# Mutating a minibinder against a DUF7661 protein

The target is a DUF7661 domain-containing protein from Gammaproteobacteria.

Target sequence: MFIRLNVYGKAMSVERKQGEWLLYSESPTSMRVRVYDIVIPSDLHEFELGQYLADIYHEQASDQHPTVEYQK

Starting binder sequence: NNLAAALAGLSPRERERYLFALRFNRIGRKIKREVARRIGDTPSPEALRLFRRILAQEHPGLLAAYEEIRREQRQ

In silico complex, binder last:
């Protein structure tokens, strides 16, 4: 199961697998791609993922995309 | 910066994993930029292999620490 987020306008998703949080970049035209340069602490709860990604990617915030939002 | 707030209430073990993740992410993004400079910004198996090579060459201790943390968490 993938938790979907809009990270300052970029579609991303997170999967819980074998005790880890795996981060992906989503694309409307290709399969999701592993984001391998970011580690998410495995001890984070699902509700903490949004804030964690907001902190990591904070420089990508803009007037058009000021926040990180969960999507479904 | 919300680092102090993010660490508040964490056990020593949770704090260690959180701080490790921040260190890894800083270095990982630097390496990803260098990979993008060399072979482009398109995700590929080649890009992942180059990322891992640079990480192992320039930051072998970070890779070893990452593997140790993962081993602990698998139980």

Every structure and binding effect described here is a computer prediction, not a measurement.

## 1. A47->Q

Binder A47, in helix 3, only grazes target Y36. With glutamine here, predicted binding is greatly reduced, and the starting design remains the current lead.

The mutant cannot be placed reliably on the target, so its contacts are unknown. The position may have too little room for a longer side chain.

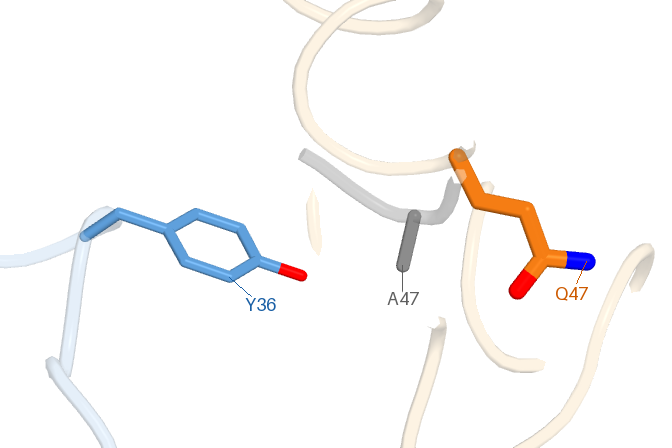
A47->Q overlaid on the earlier pose near target Y36, with the old side chain gray, the new one orange and the target residue blue. Each close-up shows one of several predicted models, with close polar atoms joined by dashes; the text goes by what most predictions agree on, which may be fewer bonds.

## 2. R29->L

In helix 2, binder R29 donates a hydrogen bond to the backbone of target I56. The leucine mutant is a poorer predicted binder than the current lead and is set aside.

Its binding mode is uncertain. A leucine side chain cannot form hydrogen bonds, so the mutation probably removes a useful polar anchor.

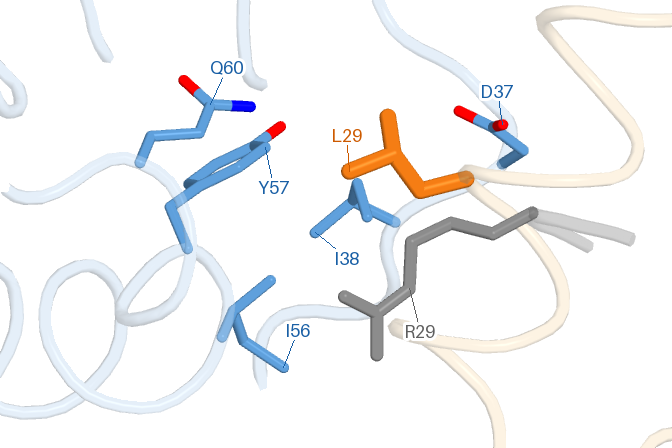
R29->L with target D37, I38, I56, Y57 and Q60.

## 3. P43->L

Leucine replaces binder P43, a loop residue resting against target V33. Predicted affinity is much lower, so proline stays.

No dependable complex emerges. Proline restricts the backbone, and it may hold this loop in a shape that suits the target and positions the adjoining helices.

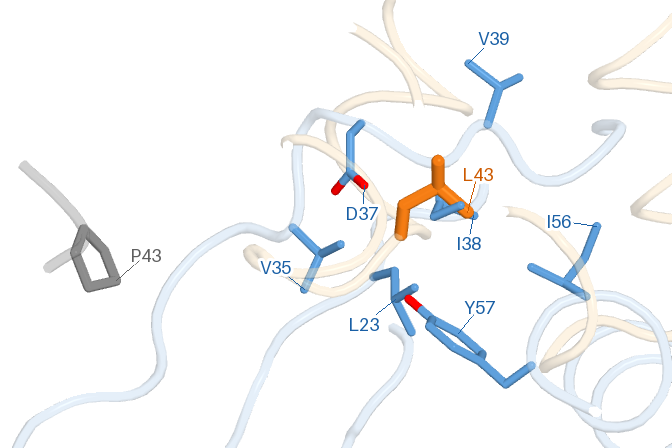
P43->L overlaid on the earlier pose, with target residues including V35, D37, I38 and V39.

## 4. A21->V

Binder A21, in helix 2, nestles against target V39 and P41. Changing it to valine reduces predicted binding, and the current lead keeps alanine.

The model gives no trustworthy placement. Valine's two extra methyl groups could crowd a snug contact, and its branched side chain is also less suited to a helix.

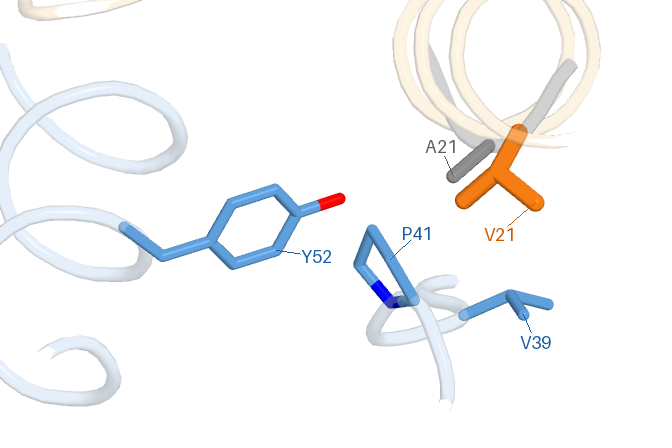
A21->V beside target V39, P41 and Y52.

## 5. F51->Y

This mutation adds a hydroxyl to binder F51, whose ring extends from helix 3 onto target Y36 and D37. The mutant has lower predicted affinity and is not kept.

Its contacts cannot be assigned with confidence. One possibility is that the hydroxyl would be buried without a hydrogen-bond partner.

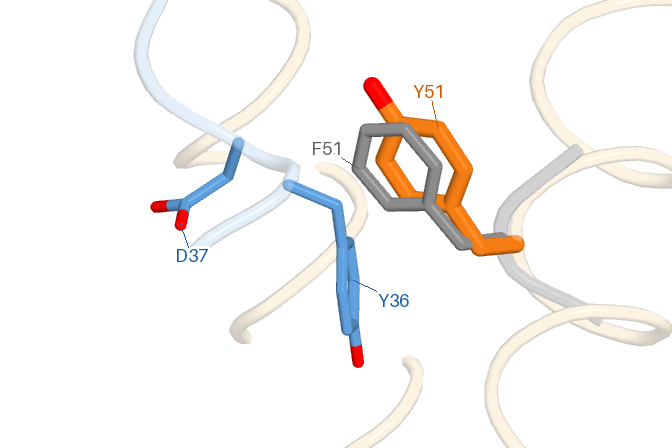
F51->Y overlaid on the earlier pose, next to target Y36 and D37.

## 6. Q73->V

Binder Q73, in helix 4, forms a hydrogen bond with target S42. With valine in its place, predicted binding is greatly improved, and this mutant becomes the current lead.

V73 lies against target G19 and S42. A compact nonpolar group may fit these loop residues better than a flexible amide, whose hydrogen bond has to compete with water.

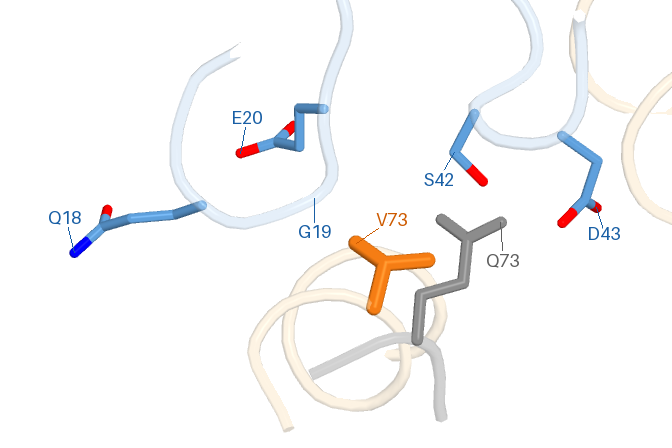
Q73->V among target Q18, G19, E20, S42 and D43.

## 7. L48->E

Glutamate replaces binder L48, which leans on target Y36 from helix 3. The result is a better predicted binder, and E48 is carried forward alongside V73.

E48 still touches target Y36. Elsewhere, binder R29 gains a salt bridge to target E59, while binder R74 stops packing against target Q18. Glutamate's methylene groups may preserve the contact while its charge faces water, though the local contacts alone do not explain the gain.

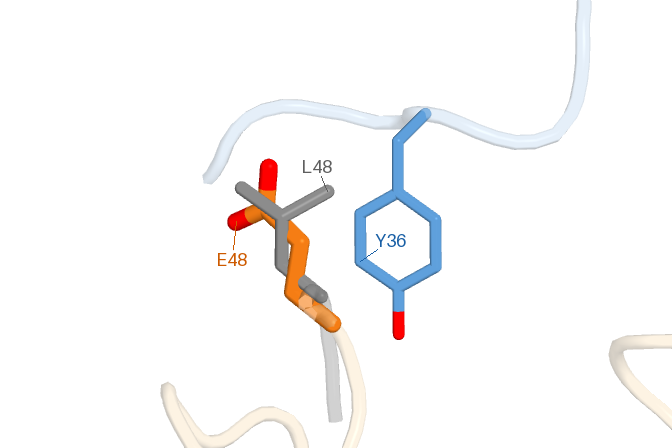
L48->E beside target Y36.

## 8. F24->I and V73->H

Binder F24, in helix 2, covers target D37 and V39 in the current lead, while binder V73 meets target S42. Swapping in isoleucine and histidine, respectively, gives a much poorer predicted binder, and neither is retained.

I24 contacts only target V39, and H73 just brushes target S42 and D43. The binder shifts: its helix 2 gains contacts with target Y52 and D55 but loses others with V39 and P41, and its R74 loses a salt bridge to target E20. Either mutation could be responsible for unseating it.

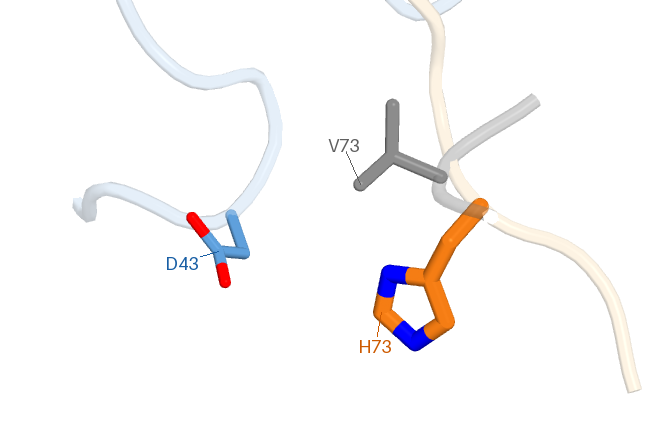
V73->H near target D43, with the old binder overlaid on the new pose.

## 9. R29->F

Binder R29, now paired with target E59 in a salt bridge, becomes phenylalanine. Predicted affinity is far lower, and the current lead stands.

The mutant has no well-defined position on the target. As with leucine, a nonpolar replacement does poorly, suggesting that arginine's charge or hydrogen bonding matters here.

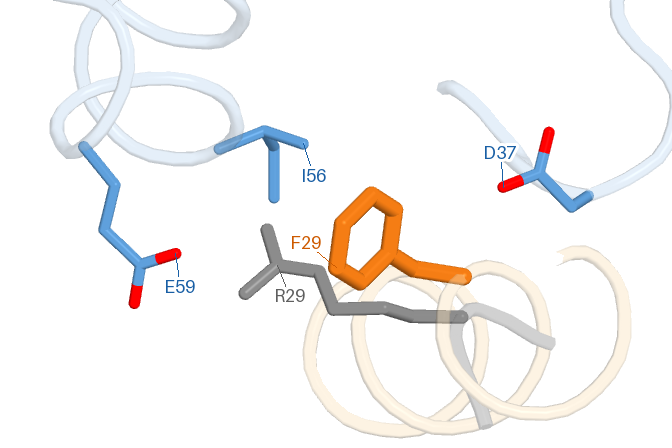
R29->F overlaid on the earlier pose, with target D37, I56 and E59.

## 10. K32->I and R74->Q

Binder K32, in helix 2, lies along target D37 and forms a salt bridge with it. Binder R74, in the C-terminal tail, makes a hydrogen bond to target Q18 and a salt bridge to target E20. With isoleucine at 32 and glutamine at 74, predicted binding is sharply reduced, so both are dropped.

The modelled complex is too uncertain to inspect. Removing two positive charges that face acidic residues is a plausible cause, but this mutant cannot separate their contributions.

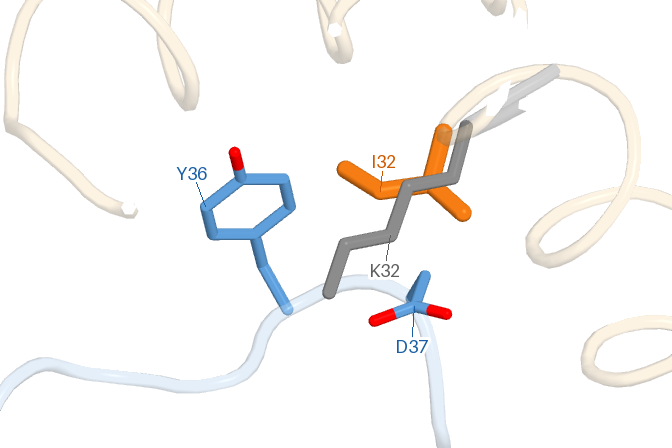
K32->I beside target Y36 and D37.

## 11. N25->E and R29->Q

Binder N25, in helix 2, touches target I38 and hydrogen-bonds to target Y52 and the backbone of target V39. It becomes glutamate, while binder R29, the partner of target E59, becomes glutamine. This mutant is a far poorer predicted binder and is discarded.

No reliable arrangement is found. Glutamate lacks asparagine's side-chain donor, and glutamine cannot form a salt bridge. Either loss could matter, as could a more negative charge near an acidic surface.

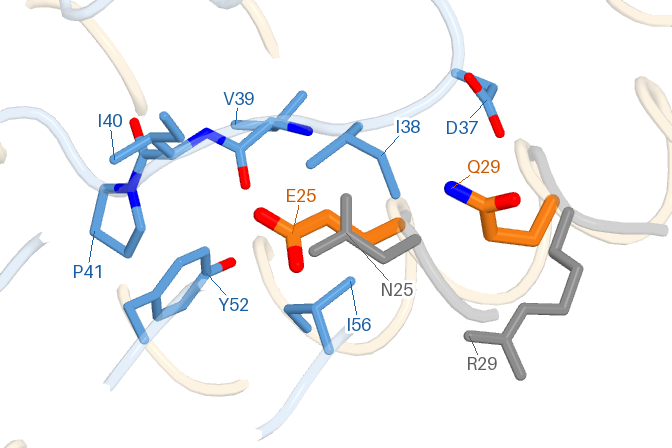
N25->E and R29->Q overlaid on the earlier pose, with target residues including I38, V39, Y52 and I56.

## 12. R52->W and I69->Y

Neither binder R52, in helix 3, nor binder I69, in helix 4, contacts the target consistently. With tryptophan and tyrosine there, respectively, predicted affinity is higher, and both mutations join the current lead.

W52 only skims target Y36. Y69 rests on target V39 and hydrogen-bonds to the target backbone at I40 and S42. Binder N25 also gains contact with target I56, and binder R29 with target I38 and Y57. Tyrosine's ring and hydroxyl seem well matched to this loop, but neither mutation is tested alone, so the credit belongs to the pair.

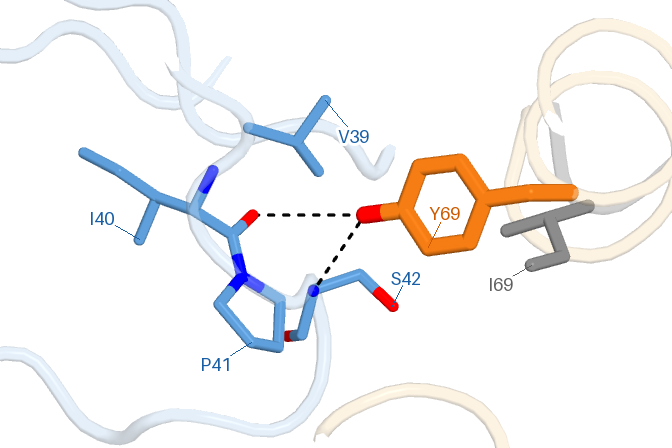
I69->Y alongside target V39, I40, P41 and S42.

## 13. K32->V

Valine replaces binder K32, the salt-bridge partner of target D37. Predicted binding is essentially unchanged, and the current lead keeps lysine.

V32 still touches target D37, without the charge pairing. Binder E48 gains a backbone hydrogen bond with target Y36, while the packing that binder N25 and R29 acquired in mutant 12 disappears. The salt bridge appears dispensable, so its loss alone is unlikely to explain mutant 10.

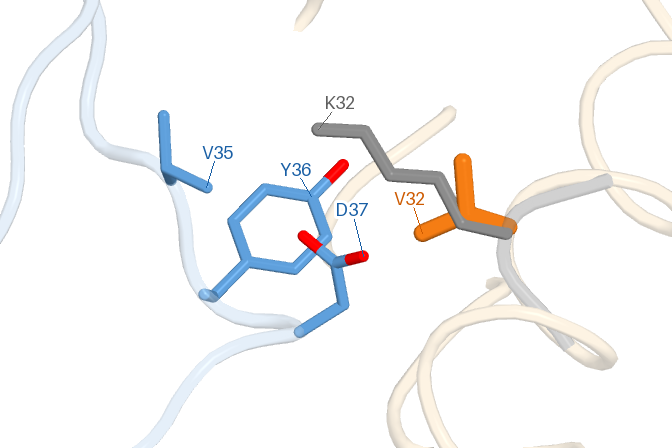
K32->V with target V35, Y36 and D37.

## 14. F24->Y

Binder F24, lying over target D37 and V39, gains a hydroxyl. Predicted affinity stays about level, and the mutation is not carried forward.

Y24 keeps both contacts, adds target I38 and hydrogen-bonds to the backbone of target Y36, while binder N25 loses touch with target I56. The new bond may only repay the cost of stripping water from the hydroxyl.

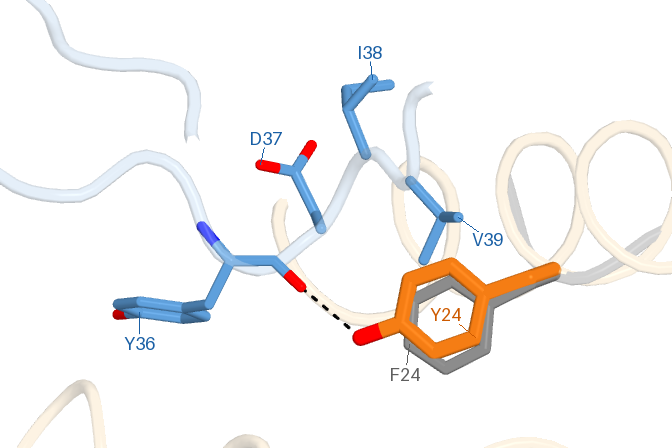
F24->Y alongside target Y36, D37, I38 and V39.

## 15. L22->I

Binder L22, in helix 2, makes only glancing contact with target Y52 and I56. The isoleucine mutant is a comparable predicted binder, so the current lead stays as it is.

I22 faintly touches target Y52 alone, and binder N25 again loses its contact with target I56. This position is probably too peripheral for so conservative a swap to matter.

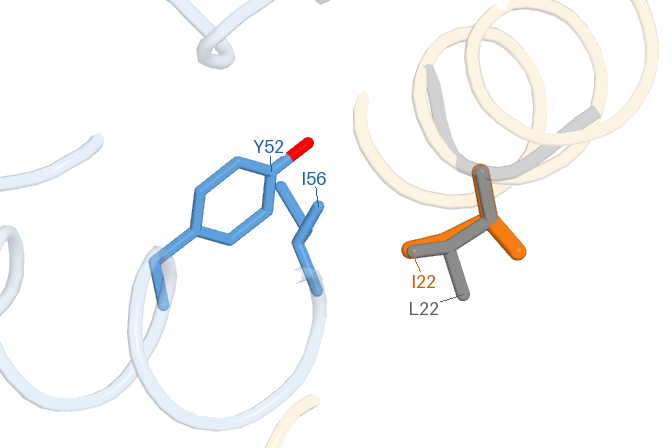
L22->I near target Y52 and I56.

## 16. N25->F and K32->H

Binder N25 sits against target I38 and I56 while hydrogen-bonding to target Y52 and the V39 backbone. It becomes phenylalanine, and binder K32, paired with target D37, becomes histidine. Predicted binding is greatly reduced, and neither mutation is kept.

The binder's placement is unresolved. A bulky ring at 25 would forfeit both hydrogen bonds and might crowd the site. That fits mutant 11 and the tolerance of valine at 32, but an effect of histidine cannot be excluded.

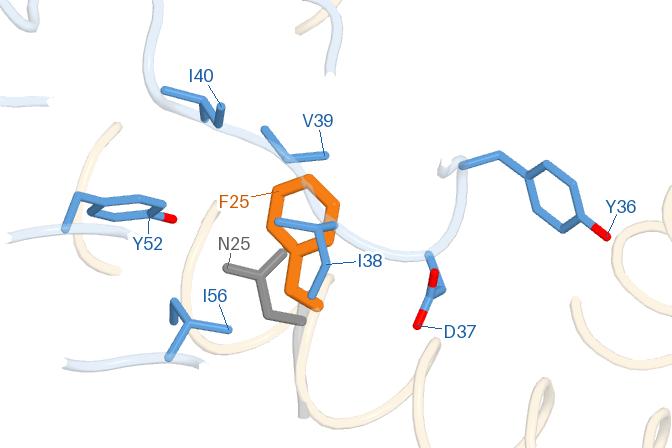
N25->F overlaid on the earlier pose, with target residues including I38, V39, Y52 and I56.

## The resulting design

Mutant 12 ranks best overall. It carries L48->E, R52->W, I69->Y and Q73->V, has a confidently modelled interface, and is a far better predicted binder than the start.

Final binder sequence: NNLAAALAGLSPRERERYLFALRFNRIGRKIKREVARRIGDTPSPEAERLFWRILAQEHPGLLAAYEEYRREVRQ

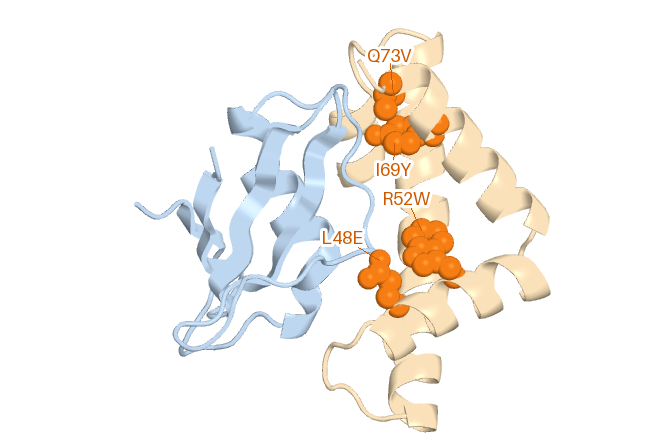
The whole final complex, with the target pale blue, the binder pale orange and side chains that differ from the start as orange spheres.

## What the predictions favor

The predictions favor a binder that follows the target loop from Y36 to L44, combining nonpolar packing with hydrogen bonds to its backbone. In binder helix 2, this means a small alanine at 21, an aromatic ring at 24, and arginine at 29 to reach target I56 and E59. Asparagine at 25 looks important too, although it is only changed in double mutants. Elsewhere on the binder, proline is preferred at 43, alanine at 47, glutamate at 48 and phenylalanine at 51.

Predicted binding also benefits from a compact valine at binder position 73, against target S42, and from binder W52 and Y69 together. Binder R17 pairs with target D43, and binder R70 and R74 with target E20, though none of these salt bridges is tested alone.

The binder tolerates isoleucine at 22, tyrosine at 24 and valine at 32 without predicted gain. The changes to avoid are extra bulk at 21 or 47, a hydroxyl on the ring at 51, loss of the proline at 43, and nonpolar replacements for the arginine at 29.